An arginine on one strand of bacterial peptide deformylase offers a binder both a positive charge and a long stem to lie against. This enzyme was the target for a 63-residue minibinder. All structures and binding outcomes here were computed, and none came from an assay.

Target sequence: MSDLELLPLNHPMLKVPPNEFDFEKEDAKEFAKLLWNRQKELGGVGLSANQVGRNSKVFTMGVDRGEDYNYQRVLFNPELMSYSEETISLEEGCLSAPGITLMVRRPITCTMSYKNEDNEVVMEEFEGLWARVALHEYDHMLGQNFTMRVSKIKLDRAIKKAKKYHKKLKRAIEMNK

Starting binder: MDQFERYIVSYLYQFYLKSKKEGRIPTEEDYERQFFKFARTAGYKPKKEFFKEMLPLTLERIQ

Computed backbone of the complex, before any changes:
């Protein structure tokens, strides 16, 4: 598990469903720890293993804000069991697509079945922020992502905006040298 | 803003849009109630100082 380097959204590994995690072949607790620490290093609220070059059906989600707030989940081999009919539109971004944000409509609650790092079955209902993050990361478990949940027009506009932002930032850095 | 803060701002902004569609202008107290509602559904105990950081960012987006 060397560098866990973040992959771009168009990388081939992110376009196919990852392999099931094999608890007999890999140490799940070490895997969860490394993926969680990487998520924190990247400043994310969620991270899928395939985003960092690991072909495994695993994602983490949560935040570590010290004494103020700590929430952490690691989901091995997750399955989406159900989701609410009621939806909400929220702005999403993805660590693998820096500068791209999109308004995405998703269910407000969902229930997932998964294994924790102790290889125990967990059936959990998520709501609010964590339903949103879980559904976002679950797209990666399908070889999909949030750009596939909006119109091409909206996506094209977001891509152009991201390129313009990066170009302006690059110029600003050069001017300050 | 990190991703956690972005989600908070987006949640409050959606509350604004819903209120506007219903012909209402939210007060600061209305936003604070929504912020605490968000916090409860996310499983954390919010601090008023954090709300005071998030509200200007939300209002900036509205402008």
């Amino acid at each position: 598990m060397s560098d866990l380097e973040l992959l771009p959204l168009n990388h081939p590994m992110l376009k196919v469903p990852p392999n099931e995690f094999d608890f007999e072949k890999e140490d799940a607790k070490e895997f969860a720890k490394l993926l969680w620490n990487r998520q924190k290093e990247l400043g994310g609220v969620g991270l899928s293993a395939n985003q960092v070059g690991r072909n495994s059906k695993v994602f983490t989600m949560g935040v570590d804000r010290g004494e103020d707030y700590n929430y952490q989940r690691v989901l091995f081999n997750p399955e989406l069991m159900s989701y609410s009919e009621e939806t909400i539109s929220l702005e999403e971004g993805c660590l693998s697509a820096p500068g791209i944000t999109l308004m995405v409509r998703r269910p407000i609650t969902c229930t997932m079945s998964y294994k924790n790092e102790d290889n125990e079955v967990v059936m959990e209902e998520f709501e609010g922020l964590w339903a949103r993050v879980a559904l976002h990361e679950y797209d990666h478990m399908l070889g999909q992502n949030f750009t596939m949940r909006v119109s091409k027009i909206k996506l094209d506009r977001a891509i152009k905006k991201a390129k313009k932002y990066h170009k302006k930032l690059k110029r600003a850095i050069e001017m300050n040298k | 803003m990190d991703q956690f803060e972005r989600y908070i701002v987006s949640y409050l902004y959606q509350f604004y849009l819903k209120s506007k569609k219903e012909g209402r202008i939210p007060t600061e107290e209305d936003y604070e109630r929504q912020f605490f509602k968000f916090a409860r559904t996310a499983g954390y105990k919010p601090k008023k100082e954090f709300f005071k950081e998030m509200l200007p960012l939300t209002l900036e987006r509205i402008q």

That arginine, R65, began in salt bridges with the binder's D2 and E5. The binder's first helix lay across the target's V45 and L129, and the loop after its second helix met the target's D68 and Y69. Each variant was made from the running best, initially the starting binder, and compared with it.

## Variant 1: S10->D

S10, in the binder's first helix, only grazed the target's E91. The prediction for S10->D was weaker binding. No reliable bound arrangement emerged, possibly because aspartate put a negative charge beside that glutamate.

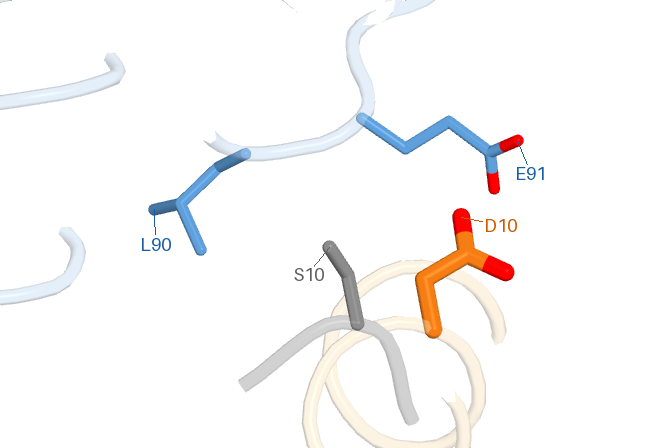
S10->D near the target's L90 and E91, with the old side chain gray, the new one orange and target residues blue. Only one of the repeated predictions is pictured each time, with dashes for its possible hydrogen bonds; the text goes by what most predictions agree on, which may be fewer bonds.

## Variant 2: E5->R + F50->T

The binder's E5 paired with the target's R65, and F50, in the third helix, rested against it. This variant's affinity was estimated to be lower than that of the running best. R5 brought positive charge near R65, T50 made no lasting contact, and D2 lost its salt bridge. Repulsion was a plausible cause, though the lost ring could also have mattered.

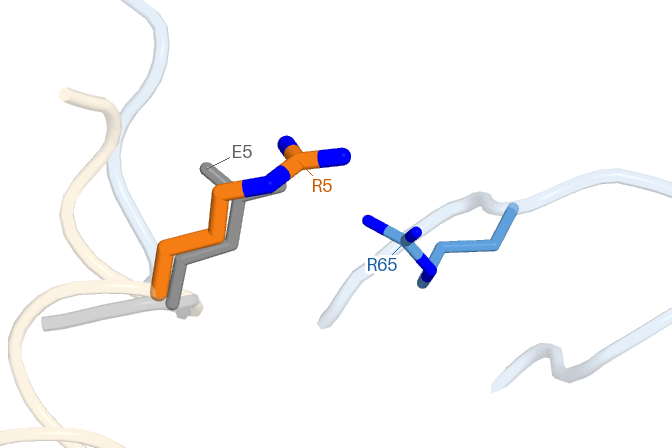
E5->R beside the target's R65.

## Variant 3: Y44->F

The binder's loop residue Y44 lay against the target's Y69. With Y44->F, predicted binding was essentially unchanged. Phenylalanine kept the contact and the binder's F50 also reached Y69, so the hydroxyl seemed dispensable. The substitution was not retained.

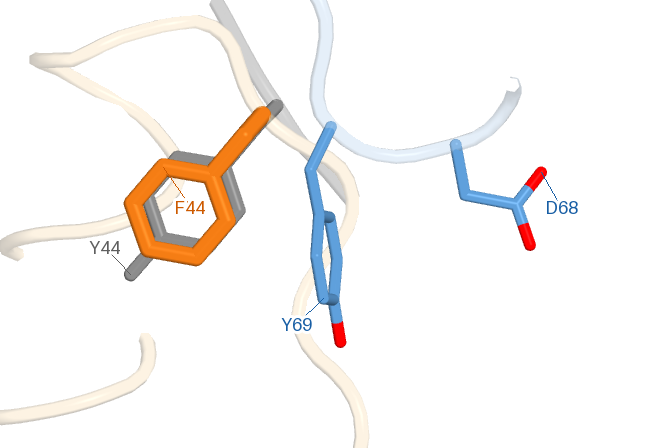
Y44->F with the target's D68 and Y69.

## Variant 4: F4->G + Y44->S

The binder's F4, in the first helix, nestled among the target's V45, V63, R65, Y69 and L129, while Y44 touched Y69. Together, these substitutions severely compromised the computed affinity. The complex could not be modelled with confidence. Removing both rings probably stripped away much nonpolar packing, but their effects could not be separated.

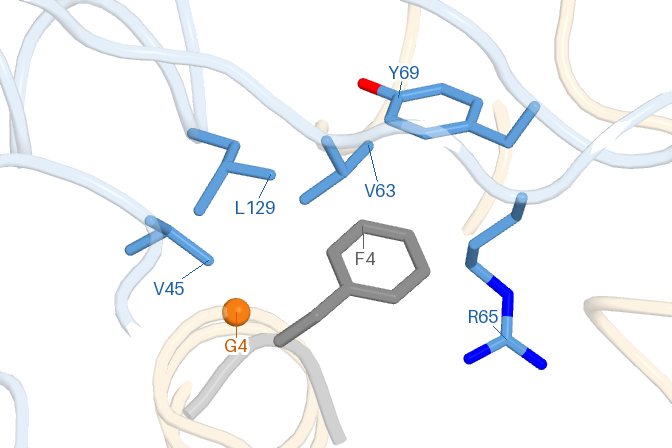
F4->G amid the target's V45, V63, R65, Y69 and L129.

## Variant 5: R40->K + Y44->F

R40, in the binder's second helix, had no persistent target contact, and Y44 leaned on the target's Y69. One would expect this variant to bind about as tightly as the running best. K40 also stayed clear and F44 kept Y69, as suited two conservative changes. Neither was kept.

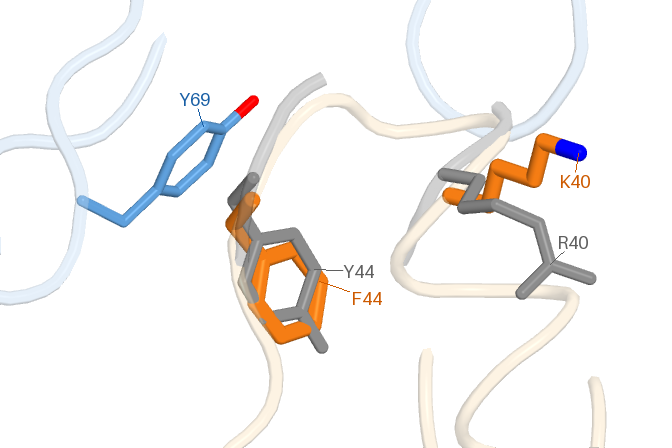
Y44->F and R40->K, with the target's Y69.

## Variant 6: F4->D

The binder's F4 ring occupied the patch around the target's V63 and L129. In the prediction, F4->D was a large regression. No convincing complex was found. Despite the nearby R65, a short, charged side chain was probably a poor substitute on this mostly nonpolar surface.

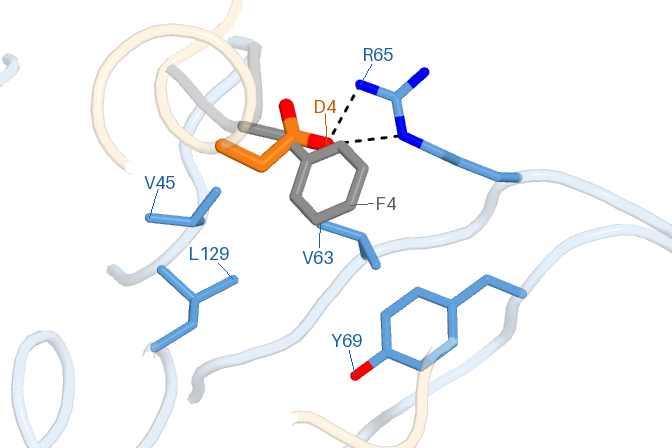
F4->D among the target's V45, V63, R65, Y69 and L129.

## Variant 7: A39->M

A39, in the binder's second helix, had no regular partner on the target. The prediction for A39->M was tighter binding, and it became the running best. M39 had no such partner either, but the binder's Y7, Y11 and F38 gained contacts with the target's E92, I88 and G128, respectively. Methionine may have helped indirectly by changing how the helices sat.

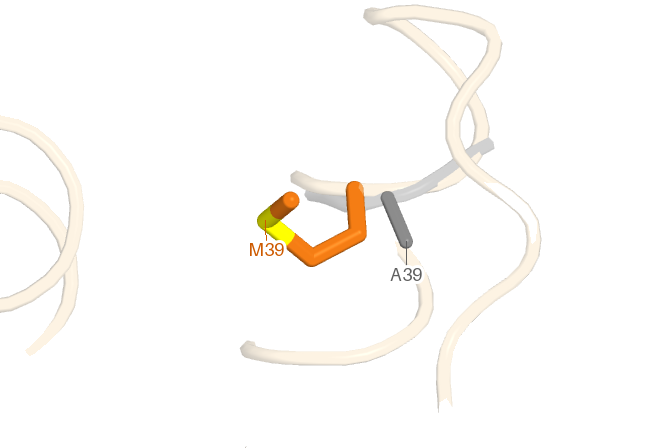
A39->M, with no target residue close enough to draw.

## Variant 8: R61->T

R61, in the binder's third helix, formed a salt bridge with the target's E91. The variant's affinity was estimated to fall below that of the running best. T61 did not hold on to the target, and the binder's Q14 left the target's M103. Losing the charge pair probably cost something in this setting.

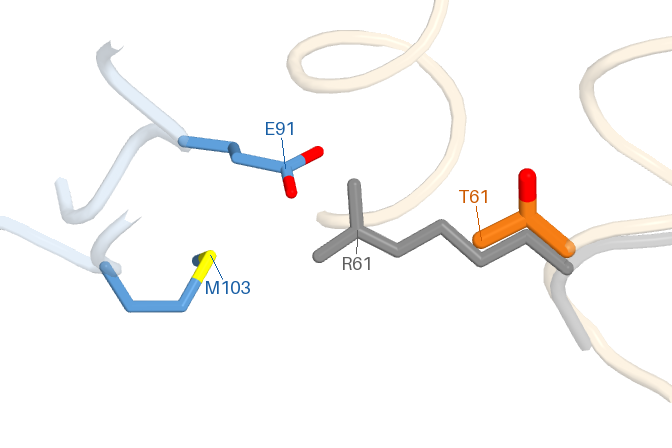
R61->T near the target's E91 and M103.

## Variant 9: S10->W

The binder's S10 now sat against the target's E91 and hydrogen-bonded to its backbone. With S10->W, predicted binding was greatly weakened. No dependable arrangement remained, suggesting that tryptophan was too bulky for this close approach.

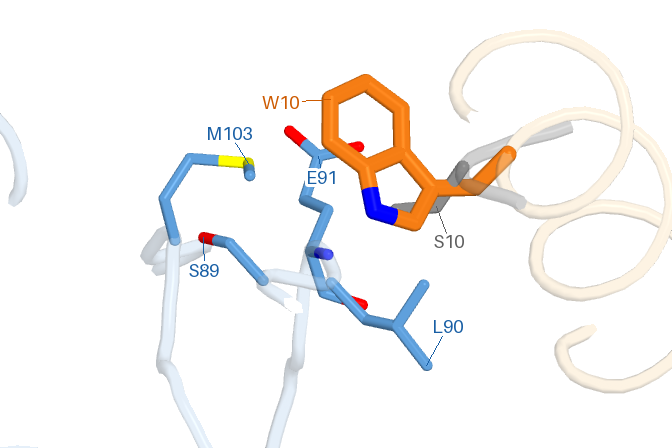
S10->W beside the target's S89, L90, E91 and M103.

## Variant 10: G43->Y

The binder's G43, in the loop after the second helix, made no sustained target contact. Introducing G43->Y improved the computed affinity, and it was carried forward. Y43 made no sustained contact either, but neighbouring Y44 gained a hydrogen bond to the backbone of the target's D68. Replacing flexible glycine may have settled the loop.

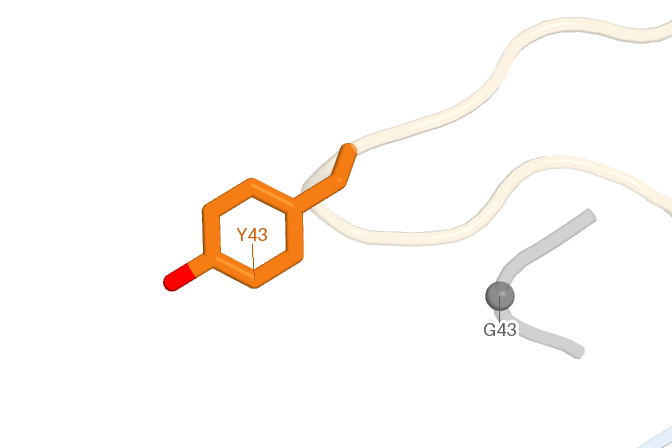
G43->Y, with the old binder overlaid on the new pose and no target residue near enough to show.

## Variant 11: Y44->L + R61->N

The binder's Y44 touched the target's Y69 and hydrogen-bonded to the backbone of D68 and Y69, while R61 paired with the target's E91. One would expect this variant to bind more tightly than the running best, which it replaced.

L44 lay against the target's Y69 and N70, and N61 had no lasting contact. The binder's R6 gained the target's E91 and T101, and Y7 gained V133. Meanwhile, the binder's Q3, F4 and Y11 lost contacts with the target's G93, V45 and L90, respectively. This repacking may have offset the missing salt bridge, but neither substitution could be credited alone.

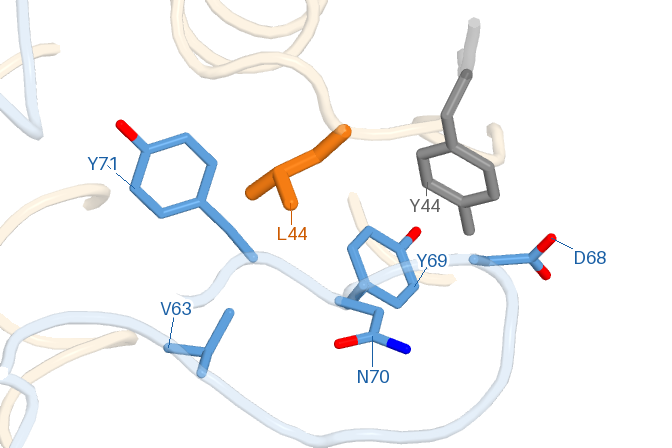
Y44->L near the target's D68, Y69 and N70, with the old binder overlaid on the new pose.

## Variant 12: E49->K

E49, in the binder's third helix, did not consistently touch the target. E49->K brought no real change in predicted binding and was dropped. K49 also stayed clear, which probably explained the tolerance, although the binder's Q3 regained its hydrogen bond to the target's G93 backbone.

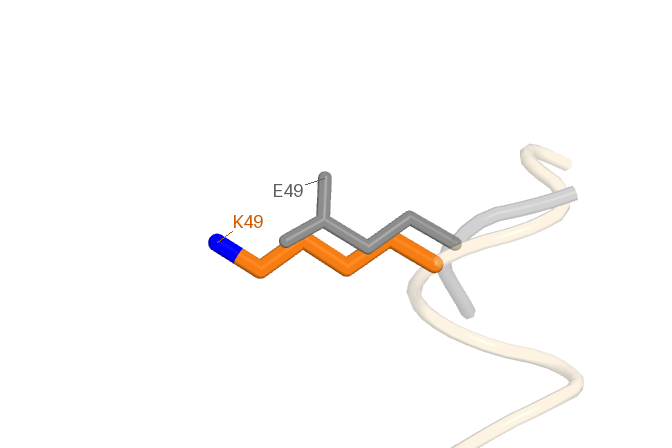
E49->K, with no target residue within drawing range.

## Variant 13: Y7->R

Y7, in the binder's first helix, spanned the target's V45, E92, L129, R132 and V133. The prediction for Y7->R was weaker binding. Arginine kept only L129 and placed its charge near R132, and the binder's R6 lost the target's E91 and T101. A broad, neutral ring apparently suited this surface better.

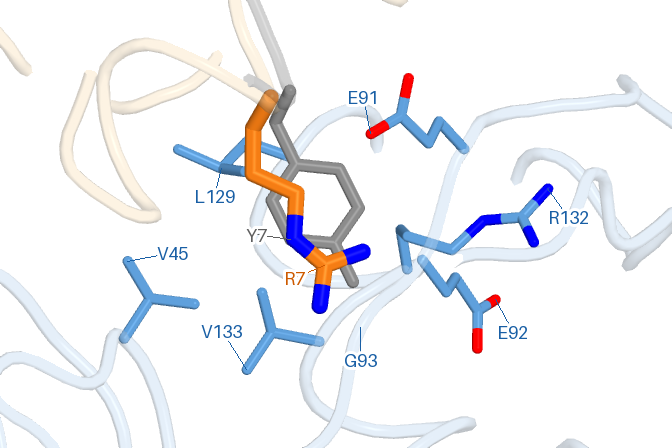
Y7->R among the target's V45, E92, L129, R132 and V133.

## Variant 14: D2->N

D2, just ahead of the binder's first helix, formed a salt bridge with the target's R65. The variant's affinity was estimated to be lower than that of the running best. N2 merely brushed the target's G43 and R65, and new salt bridges from the binder's K45 and K47 to the target's D68 did not compensate. Since asparagine is similar in size, the missing charge was the likely cause.

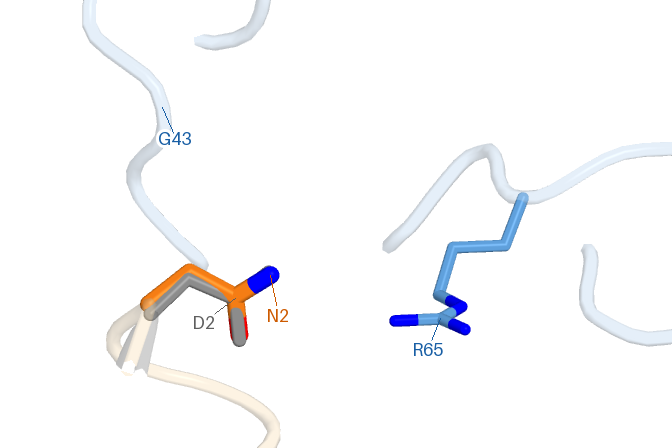
D2->N near the target's G43 and R65.

## Variant 15: S10->D + Y43->F

The binder's S10 hydrogen-bonded to the target's E91 backbone, and Y43 by now rested on the target's Y71. This pair left predicted binding much weaker. F43 kept Y71. D10 kept the hydrogen bond and touched the target's L90, but set its charge beside E91, which the binder's R6 no longer reached. Given variant 1, aspartate was the likelier cause.

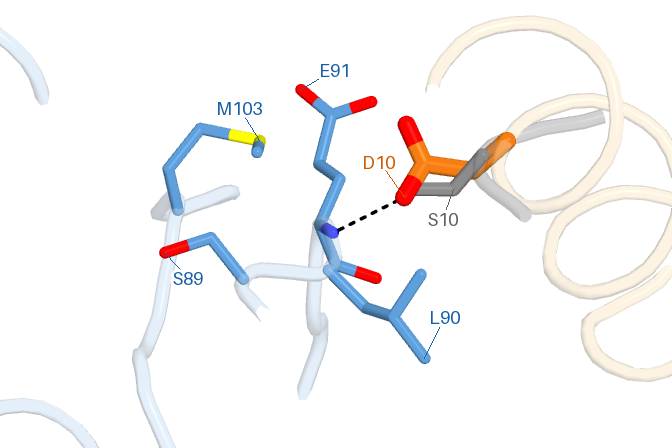
S10->D beside the target's S89, L90, E91 and M103.

## Variant 16: L44->P

The binder's L44 lay against the target's Y69 and N70. Introducing L44->P sharply reduced the computed affinity. Proline touched E67 and N70 but left Y69. Despite some gains elsewhere, the binder's Q14 and T41 lost the target's S89 and E127, respectively. Proline's constrained backbone may have distorted the loop.

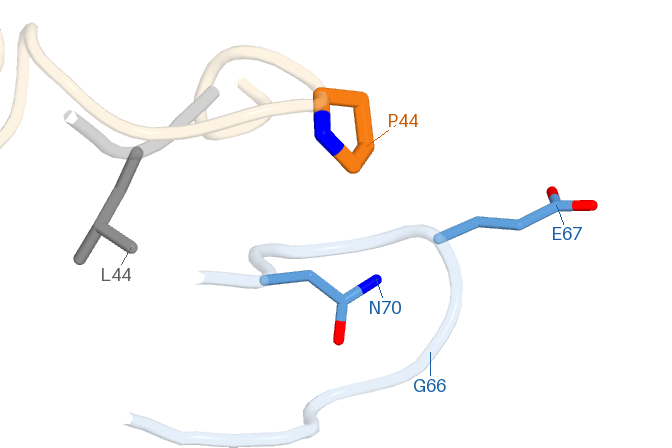
L44->P near the target's G66, E67 and N70, with the old binder overlaid on the new pose.

## Variant 17: K47->M

The binder's loop residue K47 leaned on the target's D68, and its backbone hydrogen-bonded to Y69. One would expect K47->M to bind far more weakly than the running best. Methionine settled against Y69 and the binder shifted, losing contacts with the target's S89, E127 and L129. Lysine's charge near the acidic D68 may have helped position the binder.

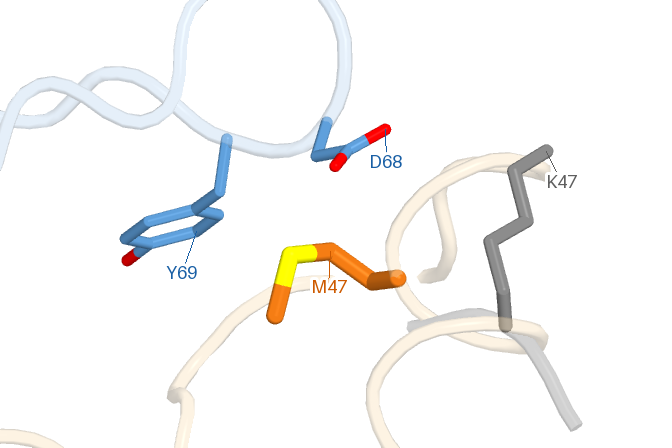
K47->M with the target's D68 and Y69.

## What the target wants

The best design was variant 11, carrying A39->M + G43->Y + Y44->L + R61->N. It had a confidently modelled interface and was predicted to bind far better than the starting binder.

Final binder: MDQFERYIVSYLYQFYLKSKKEGRIPTEEDYERQFFKFMRTAYLKPKKEFFKEMLPLTLENIQ

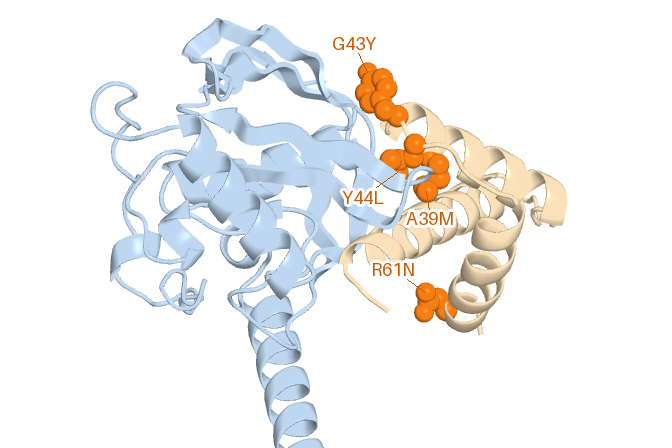
The final complex, with the target pale blue, the binder pale orange and side chains that differ from the start as orange spheres.

The predictions favor aromatic residues at binder positions 4 and 7, covering the target's nonpolar surface around V45, V63, L129 and V133. They favor acids at 2 and probably 5, facing the target's R65, and a small, neutral serine at 10 beside its E91.

Along the target's stretch from D68 to Y71, they favor methionine at binder position 39, tyrosine at 43, leucine or an aromatic ring at 44, and lysine at 47. Arginine at 61 appeared useful early but was absent from the best design, while positions 40 and 49 tolerated the changes tried.

They argue against aspartate at 4, arginine at 7, acid or bulk at 10, proline at 44 and methionine at 47, and probably against any positive charge facing the target's R65.